The target is a Rieske (2Fe-2S) protein from Flavobacteriaceae, possibly a single domain of it. Its binding site is formed mostly by loops and is approached by a helical, 76-residue minibinder.

Target sequence: MNFRFQLNLNLPEYNDLQFPGNSYATYNHGVRGVVIYNINNQQYAAFELSDPNHPPSSCSGMTVNGVIASCGCDDNEYNVITGELVDGEGEYTMQPYRVQRSGDLLEVFN

Starting binder sequence: MTFAELKVEILALDPSDREKLGRTLRSLRRAIRASGSNSPEARELASLYIEKLEAAYPDMPEFFERKKARLLALVA

Predicted starting complex, target first:
Amino acid sequence: MNFRFQLNLNLPEYNDLQFPGNSYATYNHGVRGVVIYNINNQQYAAFELSDPNHPPSSCSGMTVNGVIASCGCDDNEYNVITGELVDGEGEYTMQPYRVQRSGDLLEVFN
Amino acid sequence: MTFAELKVEILALDPSDREKLGRTLRSLRRAIRASGSNSPEARELASLYIEKLEAAYPDMPEFFERKKARLLALVA
Repeated sequence: MNFRFQLNLNLPEYNDLQFPGNSYATYNHGVRGVVIYNINNQQYAAFELSDPNHPPSSCSGMTVNGVIASCGCDDNEYNVITGELVDGEGEYTMQPYRVQRSGDLLEVFN
Repeated sequence: MTFAELKVEILALDPSDREKLGRTLRSLRRAIRASGSNSPEARELASLYIEKLEAAYPDMPEFFERKKARLLALVA
């Protein structure tokens, strides 16, 4: 399914995305959420929070602490900068989304 | 977490609590890596956990067999 959404970085909820090295997770988009990481205020990484190595379920959405996404019902953990598995097991990396910044608008899409 | 503590936790696992099952697997894998993978105690814990995992995912045999195989390889 195609999706596209925008974040106004001037809003308090998205303040962390104004600072490189920070991540922000939203559970209103994607299959089970999207994490966005600010690389340098021009480039961003974004990934789907549904654990790609666990059967889809209500608990397979991942939570984010710092730069680590952790599956709610498995031992899998991922680096949200690269999408790569850092603990657990599986063949797949996190599903990436594209990010474009225009001024203070951040657009995330597949 | 020690192997003795993990054994208590694994034995108490409710297969319907998949979140607890996942946290316990993470603890078990970390403990096995820290103490070495070829001990009889590690193999016992793996076998006990696999029984709970099978009960938790009866309708997902490919997922179960993959997790079982990886855990058994860790303690081989």

The site combines an acidic patch (Asp74, Asp75, Glu77, Asp87 and Glu89) with a less charged region around His54, Pro55 and Cys59. All structures and binding effects described here are predicted by computation, and none is measured experimentally.

## Mutant 1: Arg29→Tyr

Arg29→Tyr, in helix 2 of the binder, gives a much poorer predicted binder than the starting design. The arginine forms a salt bridge with target Asp75 and a hydrogen bond to the backbone of target Gly88. The mutant cannot be placed reliably, suggesting that a rigid, neutral ring suits this acidic spot badly.

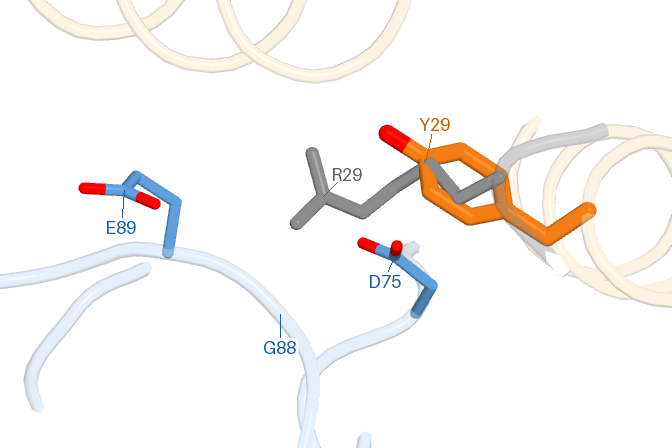
Arg29→Tyr with target Asp75, Gly88 and Glu89, showing the old side chain in gray, the new in orange and target residues in blue. In every panel, a dashed line is a polar contact in that particular model; the discussion ignores those that don't recur across predictions.

## Mutant 2: Arg30→Tyr and Arg66→His

With Arg30→Tyr and Arg66→His, predicted binding is sharply reduced. Binder Arg30 pairs with target Glu77 and Asp87, while Arg66, in helix 4, hydrogen-bonds to the backbone of target Asn53. No dependable complex emerges. Lost positive charge is a plausible cause, but either replacement could be responsible.

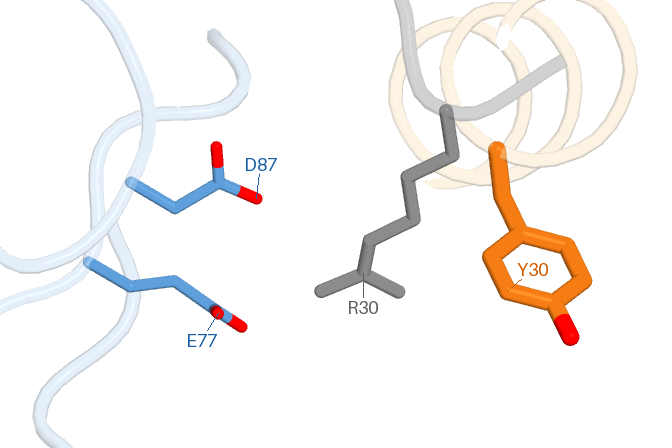
Arg30→Tyr with target Glu77 and Asp87.

## Mutant 3: Tyr57→Phe and Arg70→Lys

A mutant combining Tyr57→Phe and Arg70→Lys is far less likely to bind, by the model. Binder loop residue Tyr57 rests against target His54 and hydrogen-bonds to it, and Arg70 in helix 4 lies against target Glu89. The mutant's placement is uncertain. The missing hydroxyl may matter, although it is not tested alone.

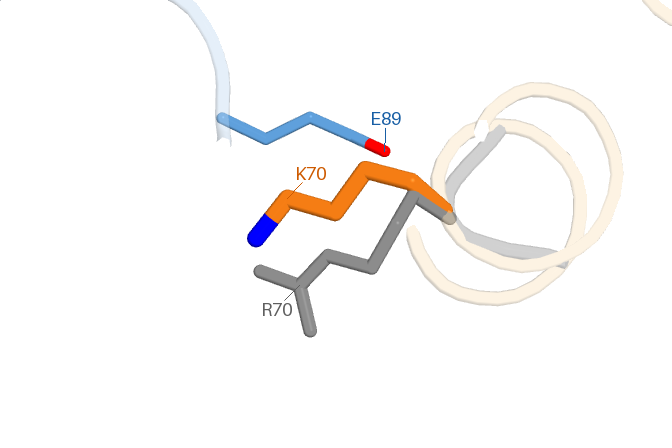
Arg70→Lys, overlaid on the earlier design's pose, with target Glu89.

## Mutant 4: Met60→His and Phe63→Tyr

The pair Met60→His and Phe63→Tyr is computed to be strongly favorable. In the binder loop, histidine keeps methionine's contact with target Pro55. In helix 4, tyrosine preserves the ring packing against target His54 and Pro55 and adds a hydrogen bond to Asp74, against which binder Lys67 now also packs. The new hydroxyl plausibly links the two regions of the site, but neither replacement can be credited separately. Both are carried forward in the best design so far.

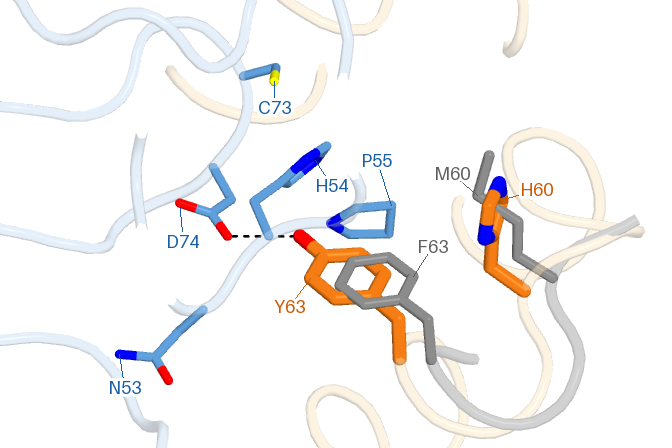
Met60→His and Phe63→Tyr with target His54, Pro55 and Asp74.

## Mutant 5: Arg18→Asn and Glu19→Asp

Arg18→Asn with Glu19→Asp, both in helix 2, yields a much poorer predicted binder than the best design so far. Asparagine packs against target Cys59, which the arginine only grazes, while the shorter aspartate largely gives up glutamate's contact with that cysteine. This exchange does not readily explain so large a loss.

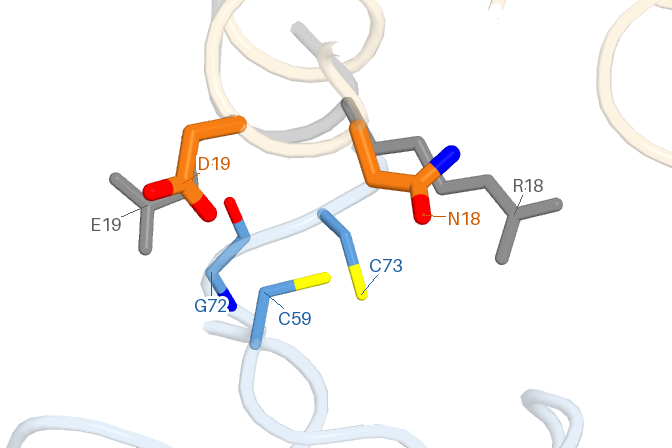
Arg18→Asn and Glu19→Asp with target Cys59, Gly72 and Cys73.

## Mutant 6: Arg18→Glu

Arg18→Glu leaves predicted binding essentially unchanged. In place of arginine's glancing contacts, glutamate hydrogen-bonds to target Ser57 and lies against Cys59. This position evidently tolerates charge reversal, but the added contacts bring no clear advantage and the replacement is not kept.

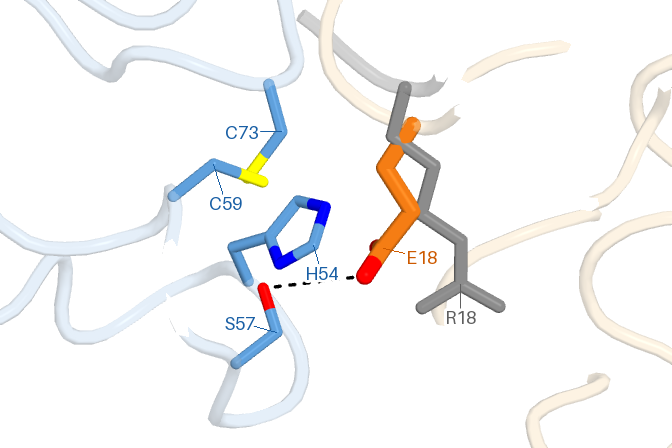
Arg18→Glu with target Ser57, Cys59 and Cys73.

## Mutant 7: Glu19→Gln and Arg66→Asn

Together, Glu19→Gln and Arg66→Asn are computed to be strongly unfavorable. Glutamine retains the contact with target Cys59, and binder position 66 remains marginal. Elsewhere, binder Arg29 and Lys67 lose their salt bridges to target Glu89, which may outweigh a new one between binder Arg70 and target Asp87.

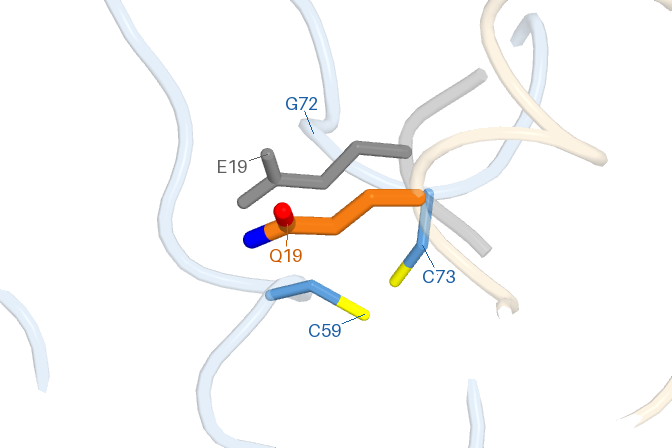
Glu19→Gln with target Cys59, Gly72 and Cys73.

## Mutant 8: Gly22→Lys

Gly22→Lys greatly reduces predicted binding. The glycine, in helix 2, skims target Cys73, Asp74 and Asp75, and the mutant has no well-defined bound arrangement. Although lysine complements these acids in charge, there is probably too little room for it.

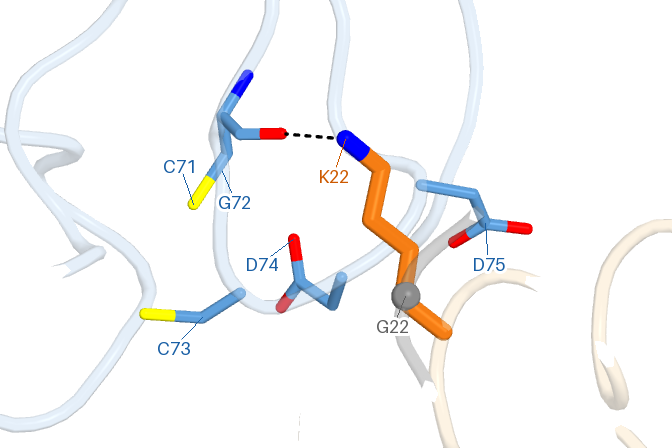
Gly22→Lys with target Cys73, Asp74 and Asp75.

## Mutant 9: Arg29→Gln

The Arg29→Gln mutant is about as likely to bind, by the model, as the best design so far and is not retained. Arginine's salt bridges to target Asp75, Asp87 and Glu89 give way to a hydrogen bond with Asp75, with packing there preserved. Binder Lys67 loses target Glu89, but binder Arg70 gains bridges to Asp75 and Asp87, possibly compensating. A flexible polar side chain thus appears sufficient in this background.

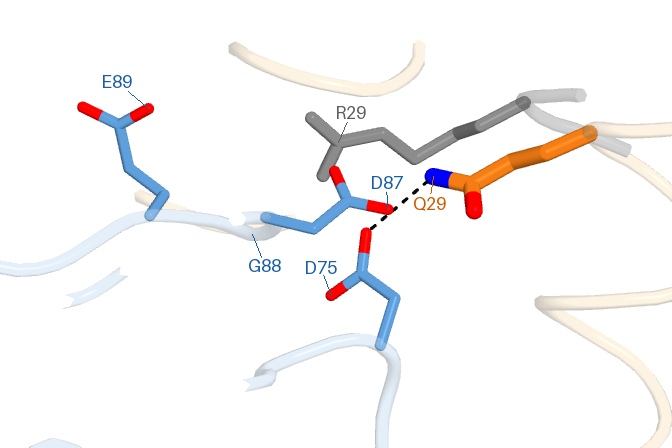
Arg29→Gln with target Asp75, Asp87 and Glu89.

## Mutant 10: Tyr63→Gln

Tyr63→Gln produces a far poorer predicted binder. Tyrosine covers target His54 and Pro55 while hydrogen-bonding to Asp74, whereas the mutant cannot be positioned with confidence. Because the starting phenylalanine also supports a defined interface, the aromatic ring seems to supply packing that a flexible amide cannot.

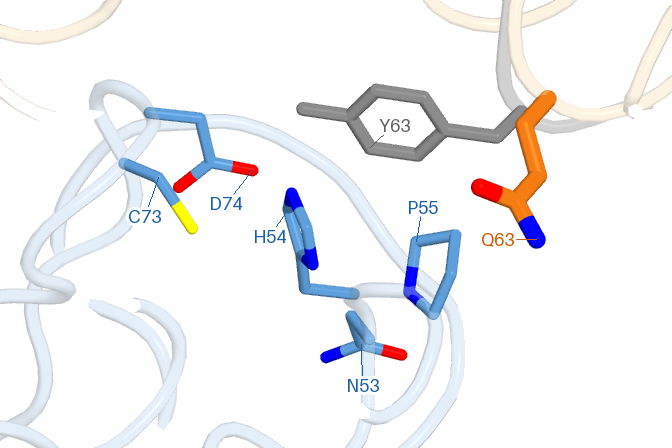
Tyr63→Gln, overlaid on the earlier design's pose, with target His54, Pro55 and Asp74.

## Mutant 11: Arg66→Tyr

Arg66→Tyr is computed to be unfavorable. Arginine only brushes the target, whereas tyrosine lies against target Glu89 and Gly90 and hydrogen-bonds to the latter's backbone. However, binder Lys67 loses packing against target Asp74 and Glu89 and trades its Glu89 salt bridge for a backbone hydrogen bond. That disturbance may cost more than is gained, even though binder Arg70 now pairs with Glu89.

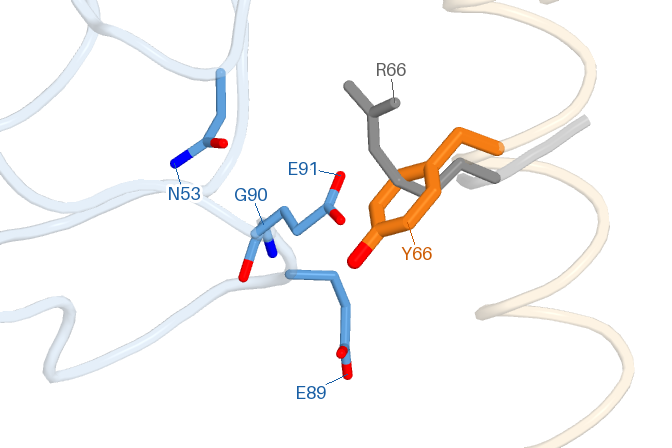
Arg66→Tyr with target Asn53, Glu89 and Gly90.

## Mutant 12: Leu25→Tyr

After Leu25→Tyr in helix 2, predicted binding falls steeply. Both side chains rest against target Asp75, but the larger ring appears to shift the interface. Binder Arg29 and Arg33 lose salt bridges to target Glu89 and Asp87, respectively, and new contacts from binder Tyr63, Arg66 and Arg70 apparently do not make up the difference.

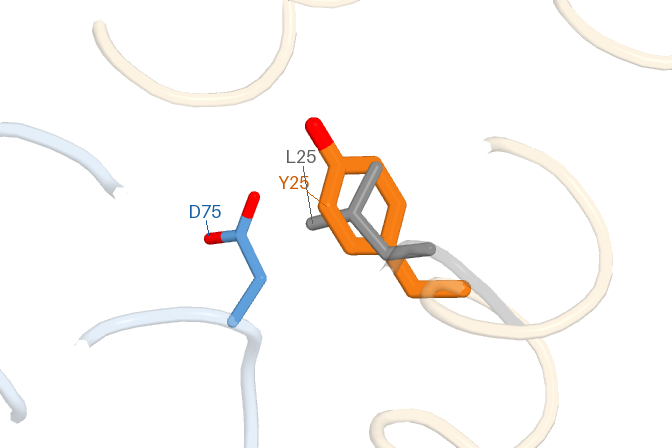
Leu25→Tyr with target Asp75.

## Mutant 13: Arg33→Tyr

Arg33→Tyr, in helix 2, makes the design less likely to bind, by the model. Arginine forms a salt bridge with target Asp87, which tyrosine scarcely reaches. Binder Arg29 gains contacts with target Asp75 and Asp87 but loses its bridge to Glu89, so weaker charge pairing is a likely explanation.

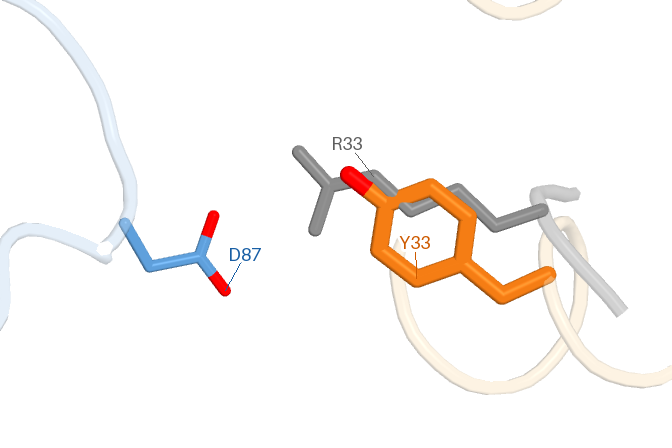
Arg33→Tyr with target Asp87.

## Mutant 14: Arg18→His and Gly22→Pro

Combining Arg18→His with Gly22→Pro is computed to be highly unfavorable. Both original residues make only light contact around target Cys73, yet the mutant yields no reliable complex. Proline may distort helix 2 or crowd the target loop, though a contribution from histidine cannot be excluded.

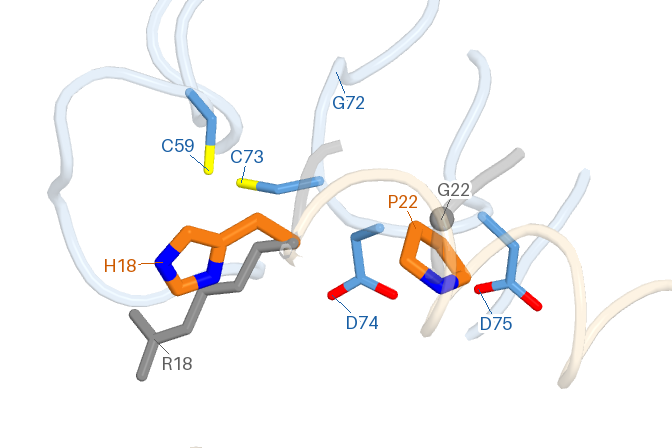
Arg18→His and Gly22→Pro with target Cys59, Cys73, Asp74 and Asp75.

## Mutant 15: Arg70→Gly

With Arg70→Gly, predicted binding is improved. Removing the side chain nearly abolishes this position's contact with target Glu89. Binder Arg66 now packs against that glutamate, while binder Lys67 stops packing there but keeps its salt bridge. Relief of crowding among long basic side chains is possible, although the contacts do not establish a cause. Gly70 joins His60 and Tyr63 in the best design so far.

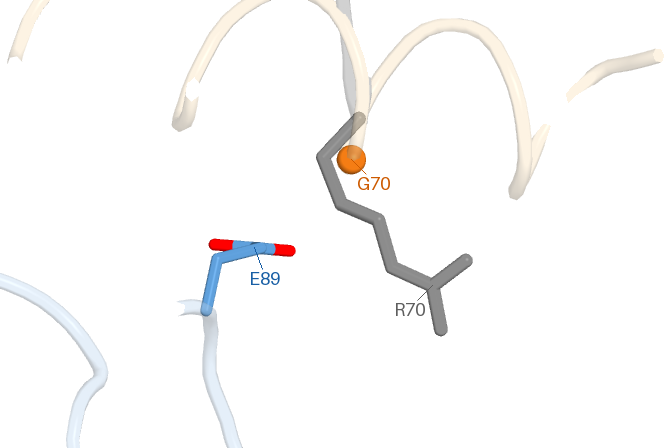
Arg70→Gly with target Glu89.

## Mutant 16: Arg26→Asn and His60→Trp

Arg26→Asn plus His60→Trp gives a much poorer predicted binder. From helix 2, Arg26 hydrogen-bonds to the target backbone at Cys71 and Asp74, lies along Asp75 and pairs with Glu77. Binder His60 rests on target Pro55. The mutant's binding mode is unresolved. Asparagine may be too short, tryptophan too bulky, or both.

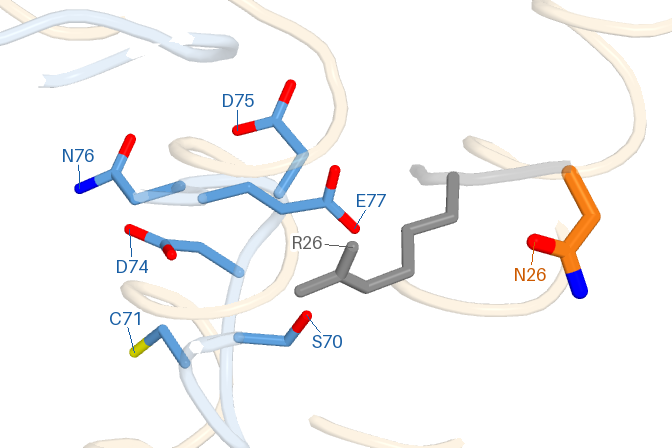
Arg26→Asn, overlaid on the earlier design's pose, with target Cys71, Asp74, Asp75 and Glu77.

## Mutant 17: Arg33→Tyr

Arg33→Tyr, now made in the Gly70 background, is computed to be roughly neutral and is not kept. Tyrosine replaces the salt bridge to target Asp87 with a hydrogen bond and packing, while binder Arg30 gains a bridge to target Glu77. The contrast with mutant 13 suggests that a replacement's effect depends on how the surrounding interface settles.

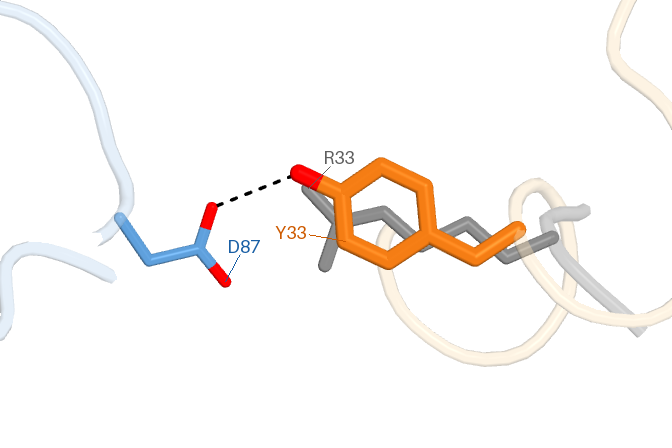
Arg33→Tyr beside target Asp87.

## Mutant 18: Arg26→Leu

The Arg26→Leu mutant is far less likely to bind, by the model, and has no trustworthy placement. Leucine can form neither arginine's hydrogen bonds to the target backbone nor its salt bridge with target Glu77. This single replacement supports the inference that binder Arg26 is a polar anchor.

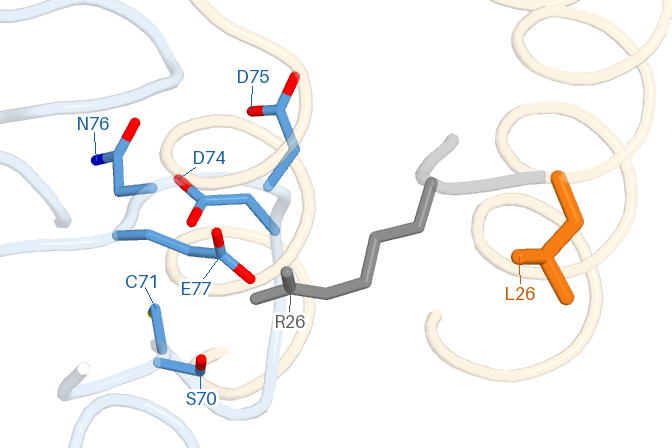
Arg26→Leu, overlaid on the earlier design's pose, with target Cys71, Asp74, Asp75 and Glu77.

## Mutant 19: Leu48→Ile

Leu48→Ile, in binder helix 3, leaves predicted binding about the same and is not adopted. Neither side chain makes lasting contact with the target, consistent with a conservative exchange outside the interface.

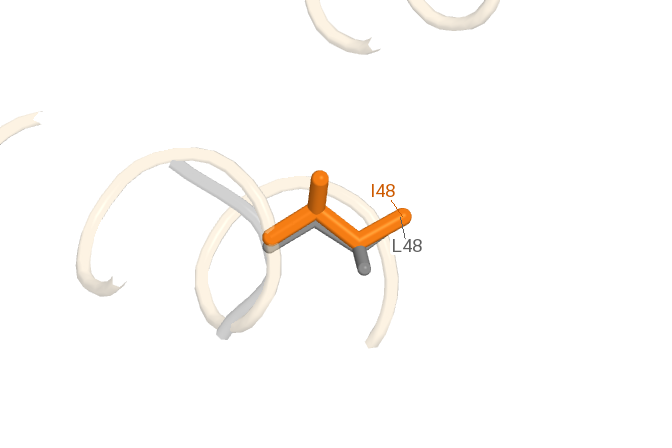
Leu48→Ile, with no target residue near enough to be drawn.

## Overall design and target preferences

The best design overall is mutant 15, carrying Met60→His, Phe63→Tyr and Arg70→Gly. It is a much better predicted binder than the starting design, and its interface is modelled with confidence.

Final binder sequence: MTFAELKVEILALDPSDREKLGRTLRSLRRAIRASGSNSPEARELASLYIEKLEAAYPDHPEYFERKKAGLLALVA

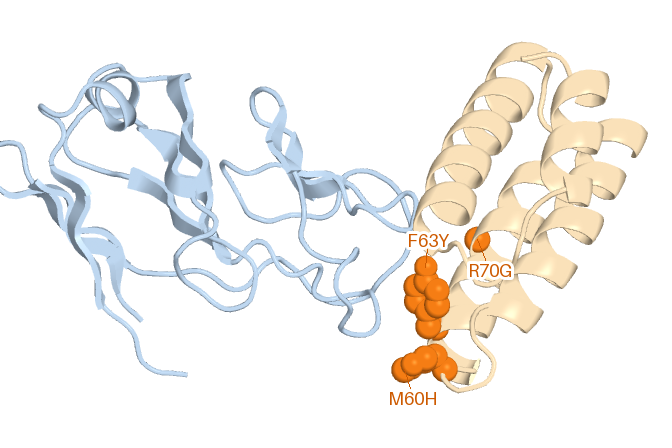
The final complex, with the target in pale blue, the binder in pale orange and side chains that differ from the start as orange spheres.

The predictions favor a binder that meets the acidic patch with long, basic side chains. Binder Arg26 engages both the target backbone and Glu77, while binder Lys67, never itself replaced, pairs with target Asp74, Asp75 and Glu89. Binder Arg29 and Arg33 extend this network, with glutamine at 29 and tyrosine at 33 each tolerated in one background. Against target His54 and Pro55, the predictions favor rings capable of hydrogen bonding, as in binder Tyr57, His60 and Tyr63.

Elsewhere on the binder, they favor keeping Glu19, Gly22 and Leu25 and placing glycine at 70. They argue against lysine or proline at 22, tyrosine at 25, 29 or 66, and loss of either Arg26 or the ring at 63. Extra contacts alone do not ensure better predicted binding, particularly when existing salt bridges are disturbed.